A binder for this site on a bacterial DUF4242 domain-containing protein has to cover a patch of isoleucines, phenylalanine, proline and glycines while accommodating the charged and polar side chains around it. Burying nonpolar surface is generally favorable, but any polar group that loses its water along the way needs a new partner.

The target sequence was: MPTYVIEREINGIGDSSAEQLKAISQSSCNVLNKFGSDIKWNHSYVTGDKIYCVYDAPSEELIREHARQGGFPANSISKVASIISPATAE

The starting design, a helical minibinder of 83 residues, was: SNPAFDDAVLSFKRAEEEKDPKQKRQIFIIFFSNLLQIANKNGLARLAGGIRLKDIFKMSAAEIRRNAKILIDALDVELKKLQ

Backbone model:
Amino acid sequence: MPTYVIEREINGIGDSSAEQLKAISQSSCNVLNKFGSDIKWNHSYVTGDKIYCVYDAPSEELIREHARQGGFPANSISKVASIISPATAE
Amino acid sequence: SNPAFDDAVLSFKRAEEEKDPKQKRQIFIIFFSNLLQIANKNGLARLAGGIRLKDIFKMSAAEIRRNAKILIDALDVELKKLQ
């Protein structure tokens, strides 16, 4: 199943408390349950005004529908071609 | 057209269909933040009233939903003027 990186512009998200981020995460999980095993949320990186989400999904459209159901923006959706790291240099 | 606004209209319809009040409120918090960002990016910050994500977390579910509907309606009018 393809992996995607989604950029979500949410002003001030980086100043959110741990409790607020927990509530956001719980909401995302509840939305994901409606999609069954067709979408997998791996993790997200929360920065000052943007979230970078890493998802496995069969298509970009399913990612957009998940975003619509959760109220999340999906400002950019990029299909992952490969992952590199220091290990790749070995 | 404005694809981000079109998606937001669909998101509003989906959020209204959510039956769990706690889940519905949380969806509306993020959704309203998204609407405010759409307004700001299109030069319509006056419609957002200086509301930030942290302010939205303090609002009641009823306040969020009412303000989101008002903002959607206002954005629909104003974004058509920019086209």
């Amino acid at each position: 199943m393809p992996t995607y990186v989604i950029e979500r512009e949410i002003n001030g998200i980086g100043d959110s408390s741990a409790e607020q981020l927990k509530a956001i995460s719980q909401s995302s999980c509840n939305v994901l349950n409606k999609f069954g095993s067709d979408i997998k949320w791996n993790h997200s990186y929360v920065t000052g005004d943007k979230i970078y989400c890493v998802y496995d999904a069969p298509s970009e459209e399913l990612i957009r529908e998940h975003a619509r159901q959760g109220g999340f923006p999906a400002n950019s959706i990029s299909k992952v071609a490969s992952i590199i790291s220091p290990a790749t240099a070995e | 057209s404005n694809p981000a606004f079109d998606d937001a209209v669909l998101s509003f319809k989906r959020a209204e269909e959510e039956k769990d009040p706690k889940q519905k409120r949380q969806i509306f918090i993020i959704f309203f933040s998204n609407l405010l960002q759409i307004a700001n990016k299109n030069g319509l910050a006056r419609l957002a009233g200086g509301i930030r994500l942290k302010d939205i977390f303090k609002m009641s579910a009823a306040e969020i939903r009412r303000n989101a509907k008002i903002l959607i309606d206002a954005l629909d009018v104003e974004l058509k003027k920019l086209q």

All structures and binding effects described here were computed, and none was measured. Each round made one substitution in the template, meaning the best design up to that point.

In round 1, Q23L appeared strongly detrimental to predicted binding. Gln23, in the binder's second helix, had hydrogen-bonded to the target's Ser27 and Asn30, including the Ser27 backbone. Leucine still lay against both and reached target Lys34, but its side chain could form no hydrogen bonds, and binder Gln26 also lost contact with target Ile24. Covering polar groups without pairing them was the likely cost.

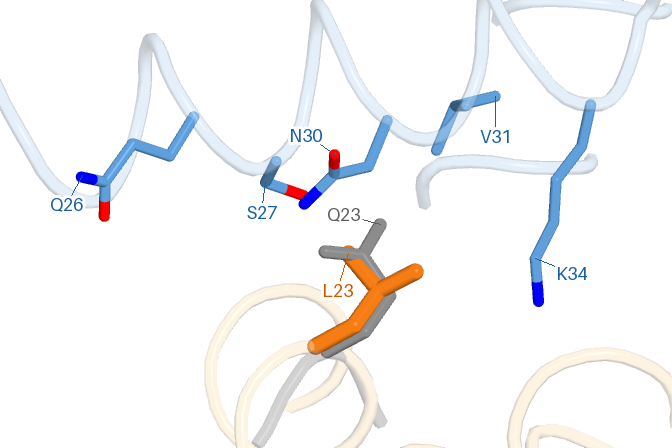
Q23L is shown with the old side chain in gray, the new one in orange, and target residues including Ser27, Asn30 and Lys34 in blue. The close-ups each come from a single predicted structure, whose polar contacts are dashed; the text goes by what most predictions agree on, which may be fewer bonds.

Round 2 tried E18D, which weakened predicted affinity. Glu18, in the loop after the binder's first helix, formed a salt bridge with target Lys34, and aspartate kept it. The contacts did not explain the decline, although a side chain shorter by one carbon may have held the pair in a poorer geometry.

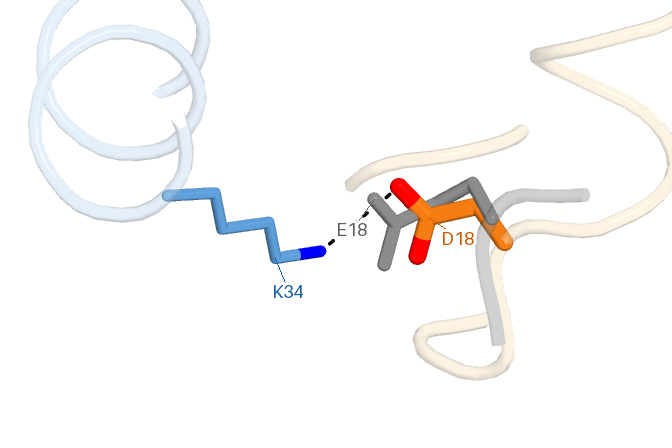
E18D is shown beside target Lys34.

The binder carrying L10M, in round 3, was predicted to underperform the template by a wide margin. Leu10 in the first helix had rested against target Arg68. The variant could not be placed on the target with confidence, so there were no reliable new contacts from which to infer a cause.

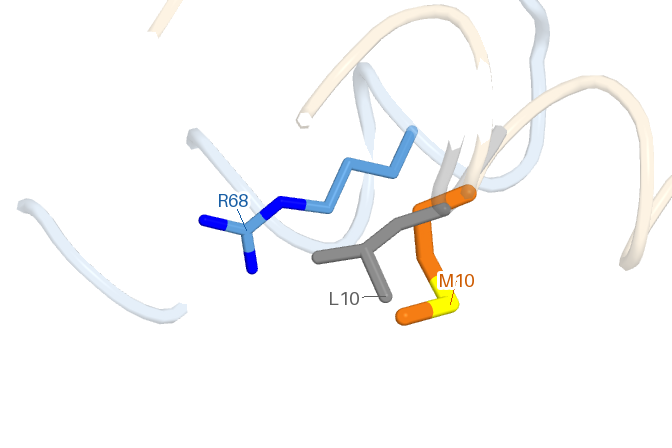
The L10M variant is laid onto the earlier design's pose, next to target Arg68.

Relative to the template, F57N in round 4 seemed to strongly disfavor formation of the modelled complex. Phe57, in the binder's fourth helix, had lain against the target's Gln20 and Ile24. Asparagine is small and polar and would be a poor substitute for that broad nonpolar face, but this stayed conjecture because no dependable binding arrangement emerged.

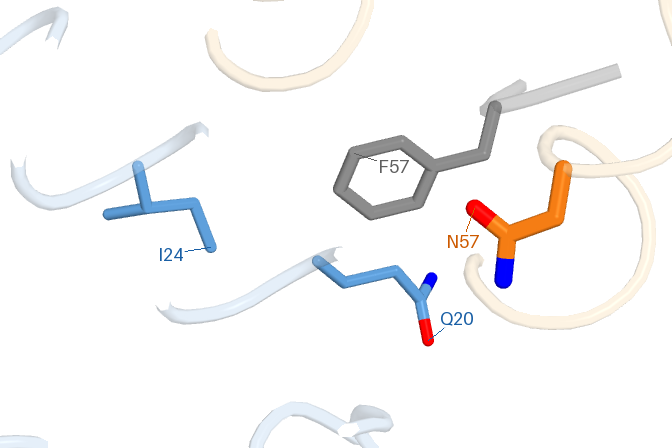
F57N is shown with target Gln20 and Ile24.

In round 5, the computed outcome of I30M was a more stable complex. Ile30, in the binder's second helix, had touched the target's Ile24 and Phe72. Methionine kept both and added target Ile10, suggesting that its longer, unbranched chain reached a part of the hydrophobic patch that isoleucine could not. The I30M variant became the template.

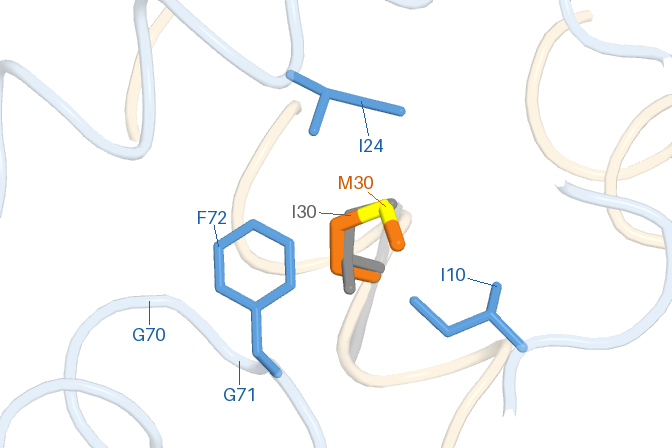
I30M is shown among target Ile10, Ile24, Gly70, Gly71 and Phe72.

Between the template and the I56L variant of round 6, the better predicted binder was the template. Neither residue at this fourth-helix position made a lasting contact with the target, yet binder Met30 lost its contact with target Ile10. Moving the side-chain branch may have altered the binder's internal packing enough to shift the interface.

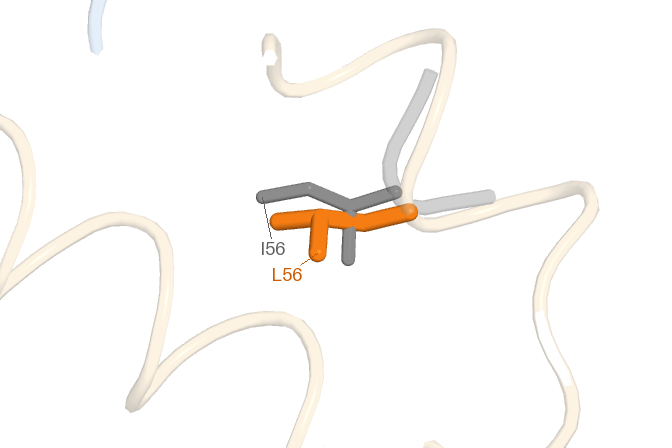
I56L is shown with no target residue near enough to be drawn.

In round 7, Q23V appeared detrimental to predicted binding. Valine retained only a contact with target Asn30, giving up glutamine's hydrogen bonds and its packing against target Ser27. As with leucine, a nonpolar side chain seemed a poor match for this polar stretch of target helix.

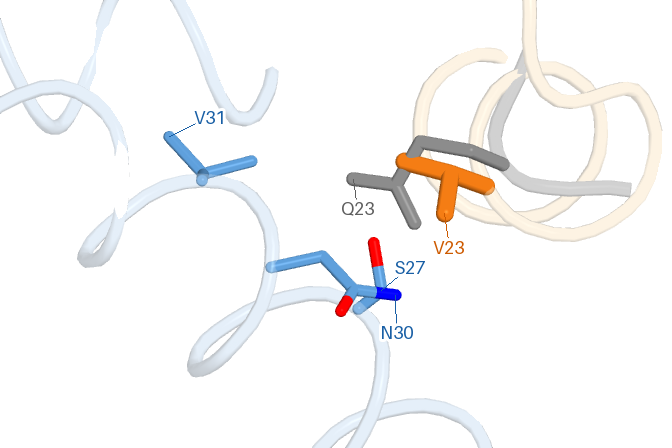
Q23V is shown with target Ser27, Asn30 and Val31.

Round 8 tried F57A, which sharply weakened predicted affinity. Where the phenyl ring had covered the target's Gln20 and Ile24, alanine only grazed Gln20, and binder Gln26 came away from target Ile24 as well. Removing the ring probably left this part of the interface underpacked.

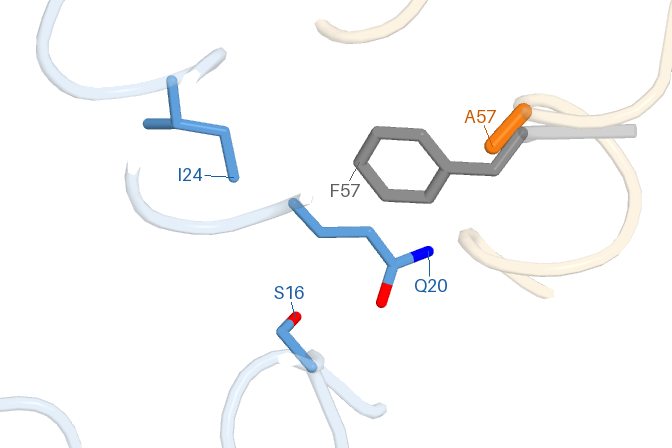
F57A is shown with target Ser16, Gln20 and Ile24.

The binder carrying R14Y, in round 9, was predicted to outperform the template. Arg14 in the first helix had formed a salt bridge with target Glu65 and lain against target Arg68 and Gln69. Tyrosine hydrogen-bonded to Glu65 and packed against all three, while binder Asp7 gained packing against Arg68 and binder Ser11 lost it. The ring plausibly supplied a firmer surface and kept a polar partner for Glu65 without placing a positive charge beside Arg68. R14Y was carried forward with I30M.

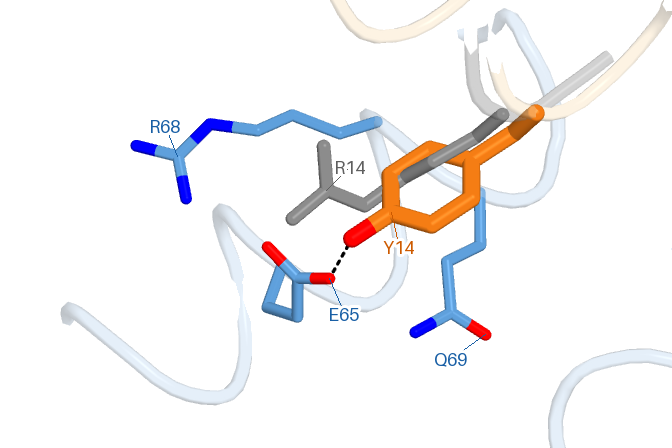
R14Y is shown with target Glu65, Arg68 and Gln69.

Relative to that template, E18R in round 10 seemed to disfavor formation of the modelled complex. The binder loop's salt bridge with target Lys34 gave way to two positive charges close together. Trading attraction for repulsion was the simplest explanation, though the aspartate result suggested that reach mattered here as well as charge.

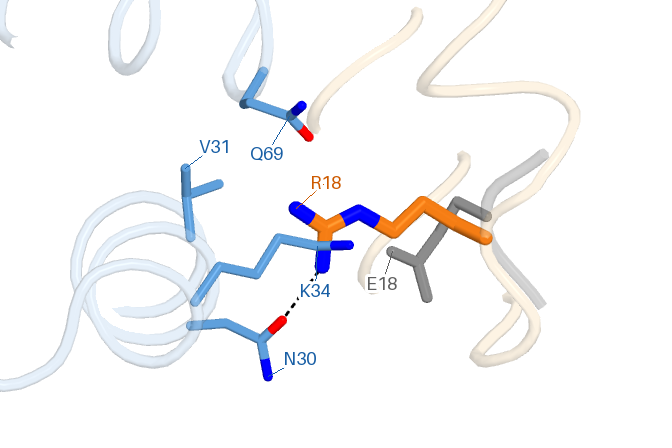
E18R is shown with target Asn30, Val31, Lys34 and Gln69.

In round 11, the computed outcome of F31T was a stabilized complex. Phe31, in the binder's second helix, had made a backbone-to-backbone hydrogen bond with target Gly71. Threonine only brushed that glycine, and binder Tyr14 stopped packing against target Glu65, so the contacts did not account for the gain. A smaller side chain may simply have been easier to fit beside the target loop. F31T joined I30M and R14Y in the template.

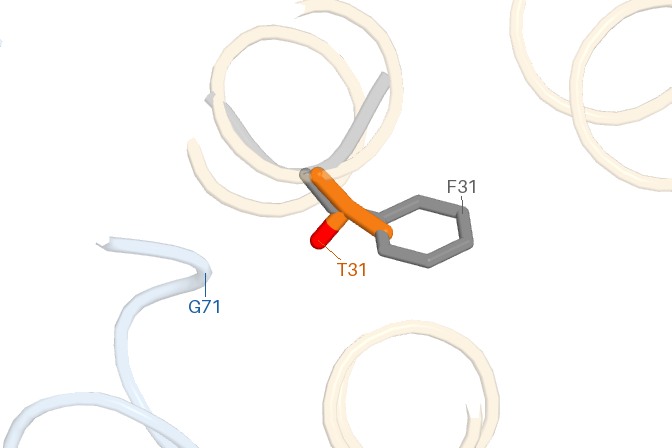
F31T is shown next to target Gly71.

Between the template and the D7I variant of round 12, the template was by far the better predicted binder. Asp7, in the binder's first helix, had both packed against target Arg68 and formed a salt bridge with it, and isoleucine kept only the packing. Binder Leu10 also lost target Arg68, and binder Met30 lost target Ile10. New hydrogen bonds from binder Gln37 to the backbone of target Glu9 and Asn11, and a contact between binder Phe57 and target Ile24, evidently did not compensate.

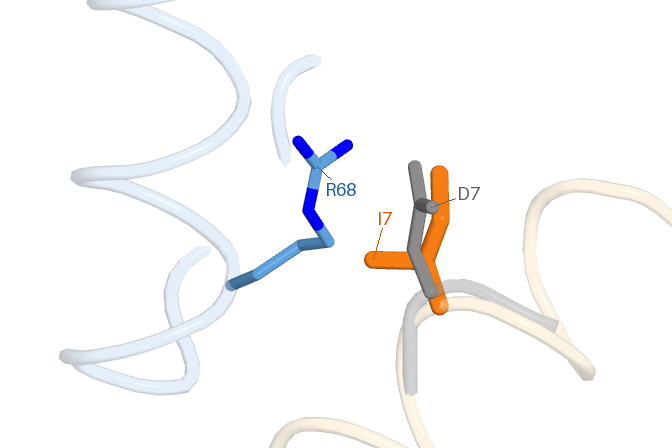
D7I is shown beside target Arg68.

In round 13, D7A appeared highly detrimental to predicted binding. Alanine still touched target Arg68 but could not pair with its charge, and no other contacts changed. This was the cleaner comparison, and with two nonpolar residues of different sizes faring so poorly, the carboxylate was probably what mattered at binder position 7.

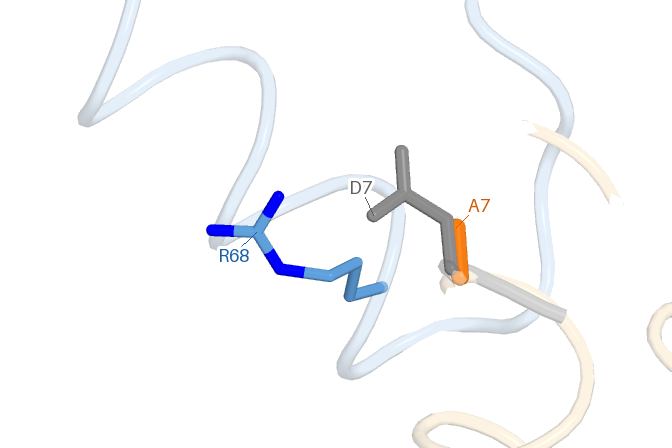
D7A is shown beside target Arg68.

Round 14 tried S11E, which greatly weakened predicted affinity. Ser11, in the binder's first helix, had hydrogen-bonded to the backbone of target Arg68, whereas the glutamate variant had no trustworthy placement on the target. An acid near arginine can look attractive, but glutamate may have been too large for such a close approach, and it cannot donate a hydrogen bond as a hydroxyl can.

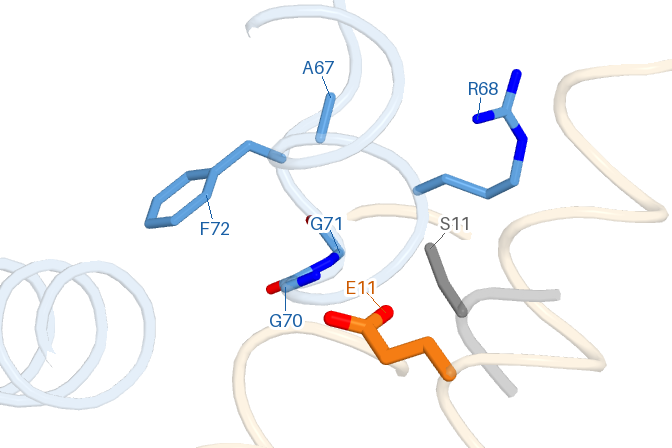
S11E is shown with target Ala67, Arg68, Gly70, Gly71 and Phe72.

The binder carrying M30F, in round 15, was predicted to fall far short of the template. Phenylalanine touched the same target residues as methionine did in this template: Ile10, Ile24, Gly71 and Phe72. Nearby, binder Gln26 lost target Ala23, and binder Lys22 gained a hydrogen bond to the target's Gln26. Those shifts hardly explained so large a drop, but a rigid ring may have fitted poorly where flexible methionine could adapt.

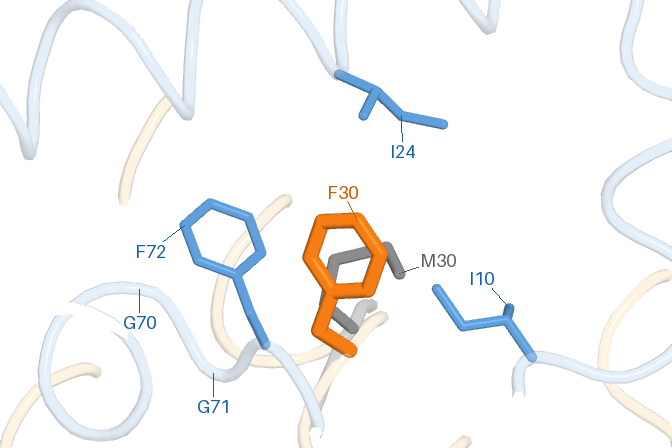
M30F is shown among target Ile10, Ile24, Gly70, Gly71 and Phe72.

Relative to the template, L10K in round 16 seemed to leave formation of the modelled complex about the same. Like leucine, lysine lay against target Arg68, although it brought a like charge close. Its methylene chain may have preserved the packing while its flexible tip limited the repulsion. The template kept Leu10.

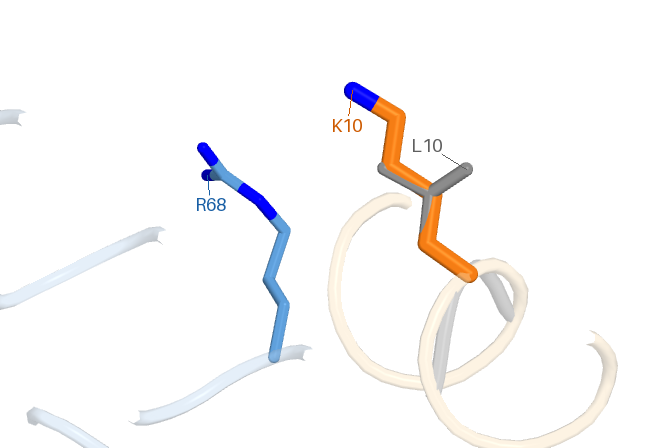
L10K is shown beside target Arg68.

In round 17, the computed outcome of F57M was a less stable complex. Binder Phe57 rested on target Gln20 in this template, and methionine made only glancing contact there. Binder Met30 also lost the target's Ile10 and Ile24, and binder Leu53 lost target Ile13. Hydrophobicity alone seemed insufficient, perhaps because the ring helped seat the neighboring side chains.

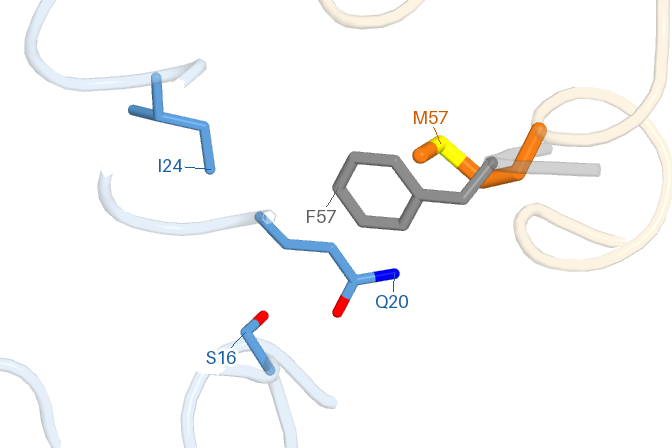
F57M is shown with target Ser16, Gln20 and Ile24.

Between the template and the L10M variant of round 18, neither was clearly the better predicted binder. Methionine packed against target Arg68 as leucine had, and Leu10 was retained. The same substitution had fared far worse in the starting design, so its effect may have depended on the background, or on the uncertain placement of that earlier variant. No single intervening substitution could be credited with the difference.

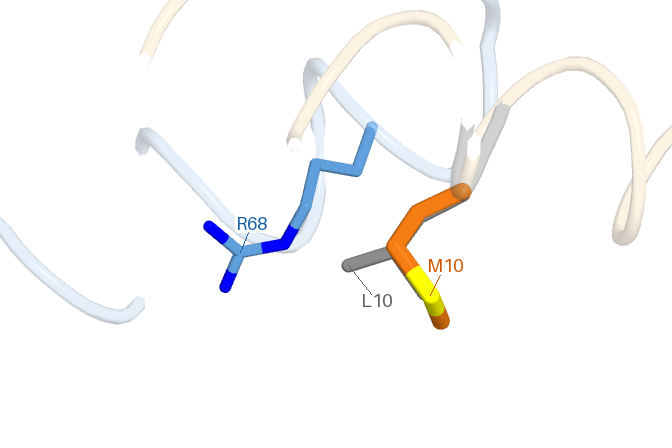
L10M is shown beside target Arg68.

The best design overall was R14Y/I30M/F31T, which had a confidently modelled interface and was predicted to bind far better than the start.

Its sequence was: SNPAFDDAVLSFKYAEEEKDPKQKRQIFIMTFSNLLQIANKNGLARLAGGIRLKDIFKMSAAEIRRNAKILIDALDVELKKLQ

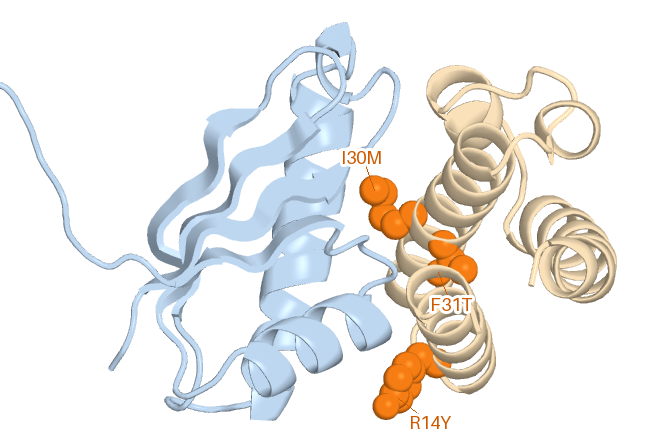
The whole final complex is shown with the target in pale blue, the binder in pale orange, and side chains that differ from the start as orange spheres.

On the target's nonpolar patch, the predictions favored side chains of the proper shape. At binder position 30, flexible methionine against target Ile10, Ile24, Gly71 and Phe72 was preferred to isoleucine or phenylalanine. At binder position 57, phenylalanine beside target Gln20 was preferred to every replacement tried. Threonine did better than phenylalanine at binder position 31, and isoleucine better than leucine at 56, though neither made much direct contact. The binder's Ile27, Asn34 and Leu53 met the target's Gly70, Pro73 and Ile13, respectively, but were never varied.

Around that patch, the predictions favored specific polar partners: binder Asp7 for the charge of target Arg68, a small Ser11 for its backbone, Tyr14 for target Glu65 and Gln69, Glu18 for target Lys34, and Gln23 for target Ser27 and Asn30. Binder Gln37 and Lys41 added untested pairings with target Asn11 and Glu9, while binder position 10 accepted leucine, lysine or methionine in the final background. The changes to avoid, by these predictions, were nonpolar residues at binder positions 7 and 23, glutamate at 11, a shorter acid or a positive charge at 18, phenylalanine at 30, and loss of the ring at 57.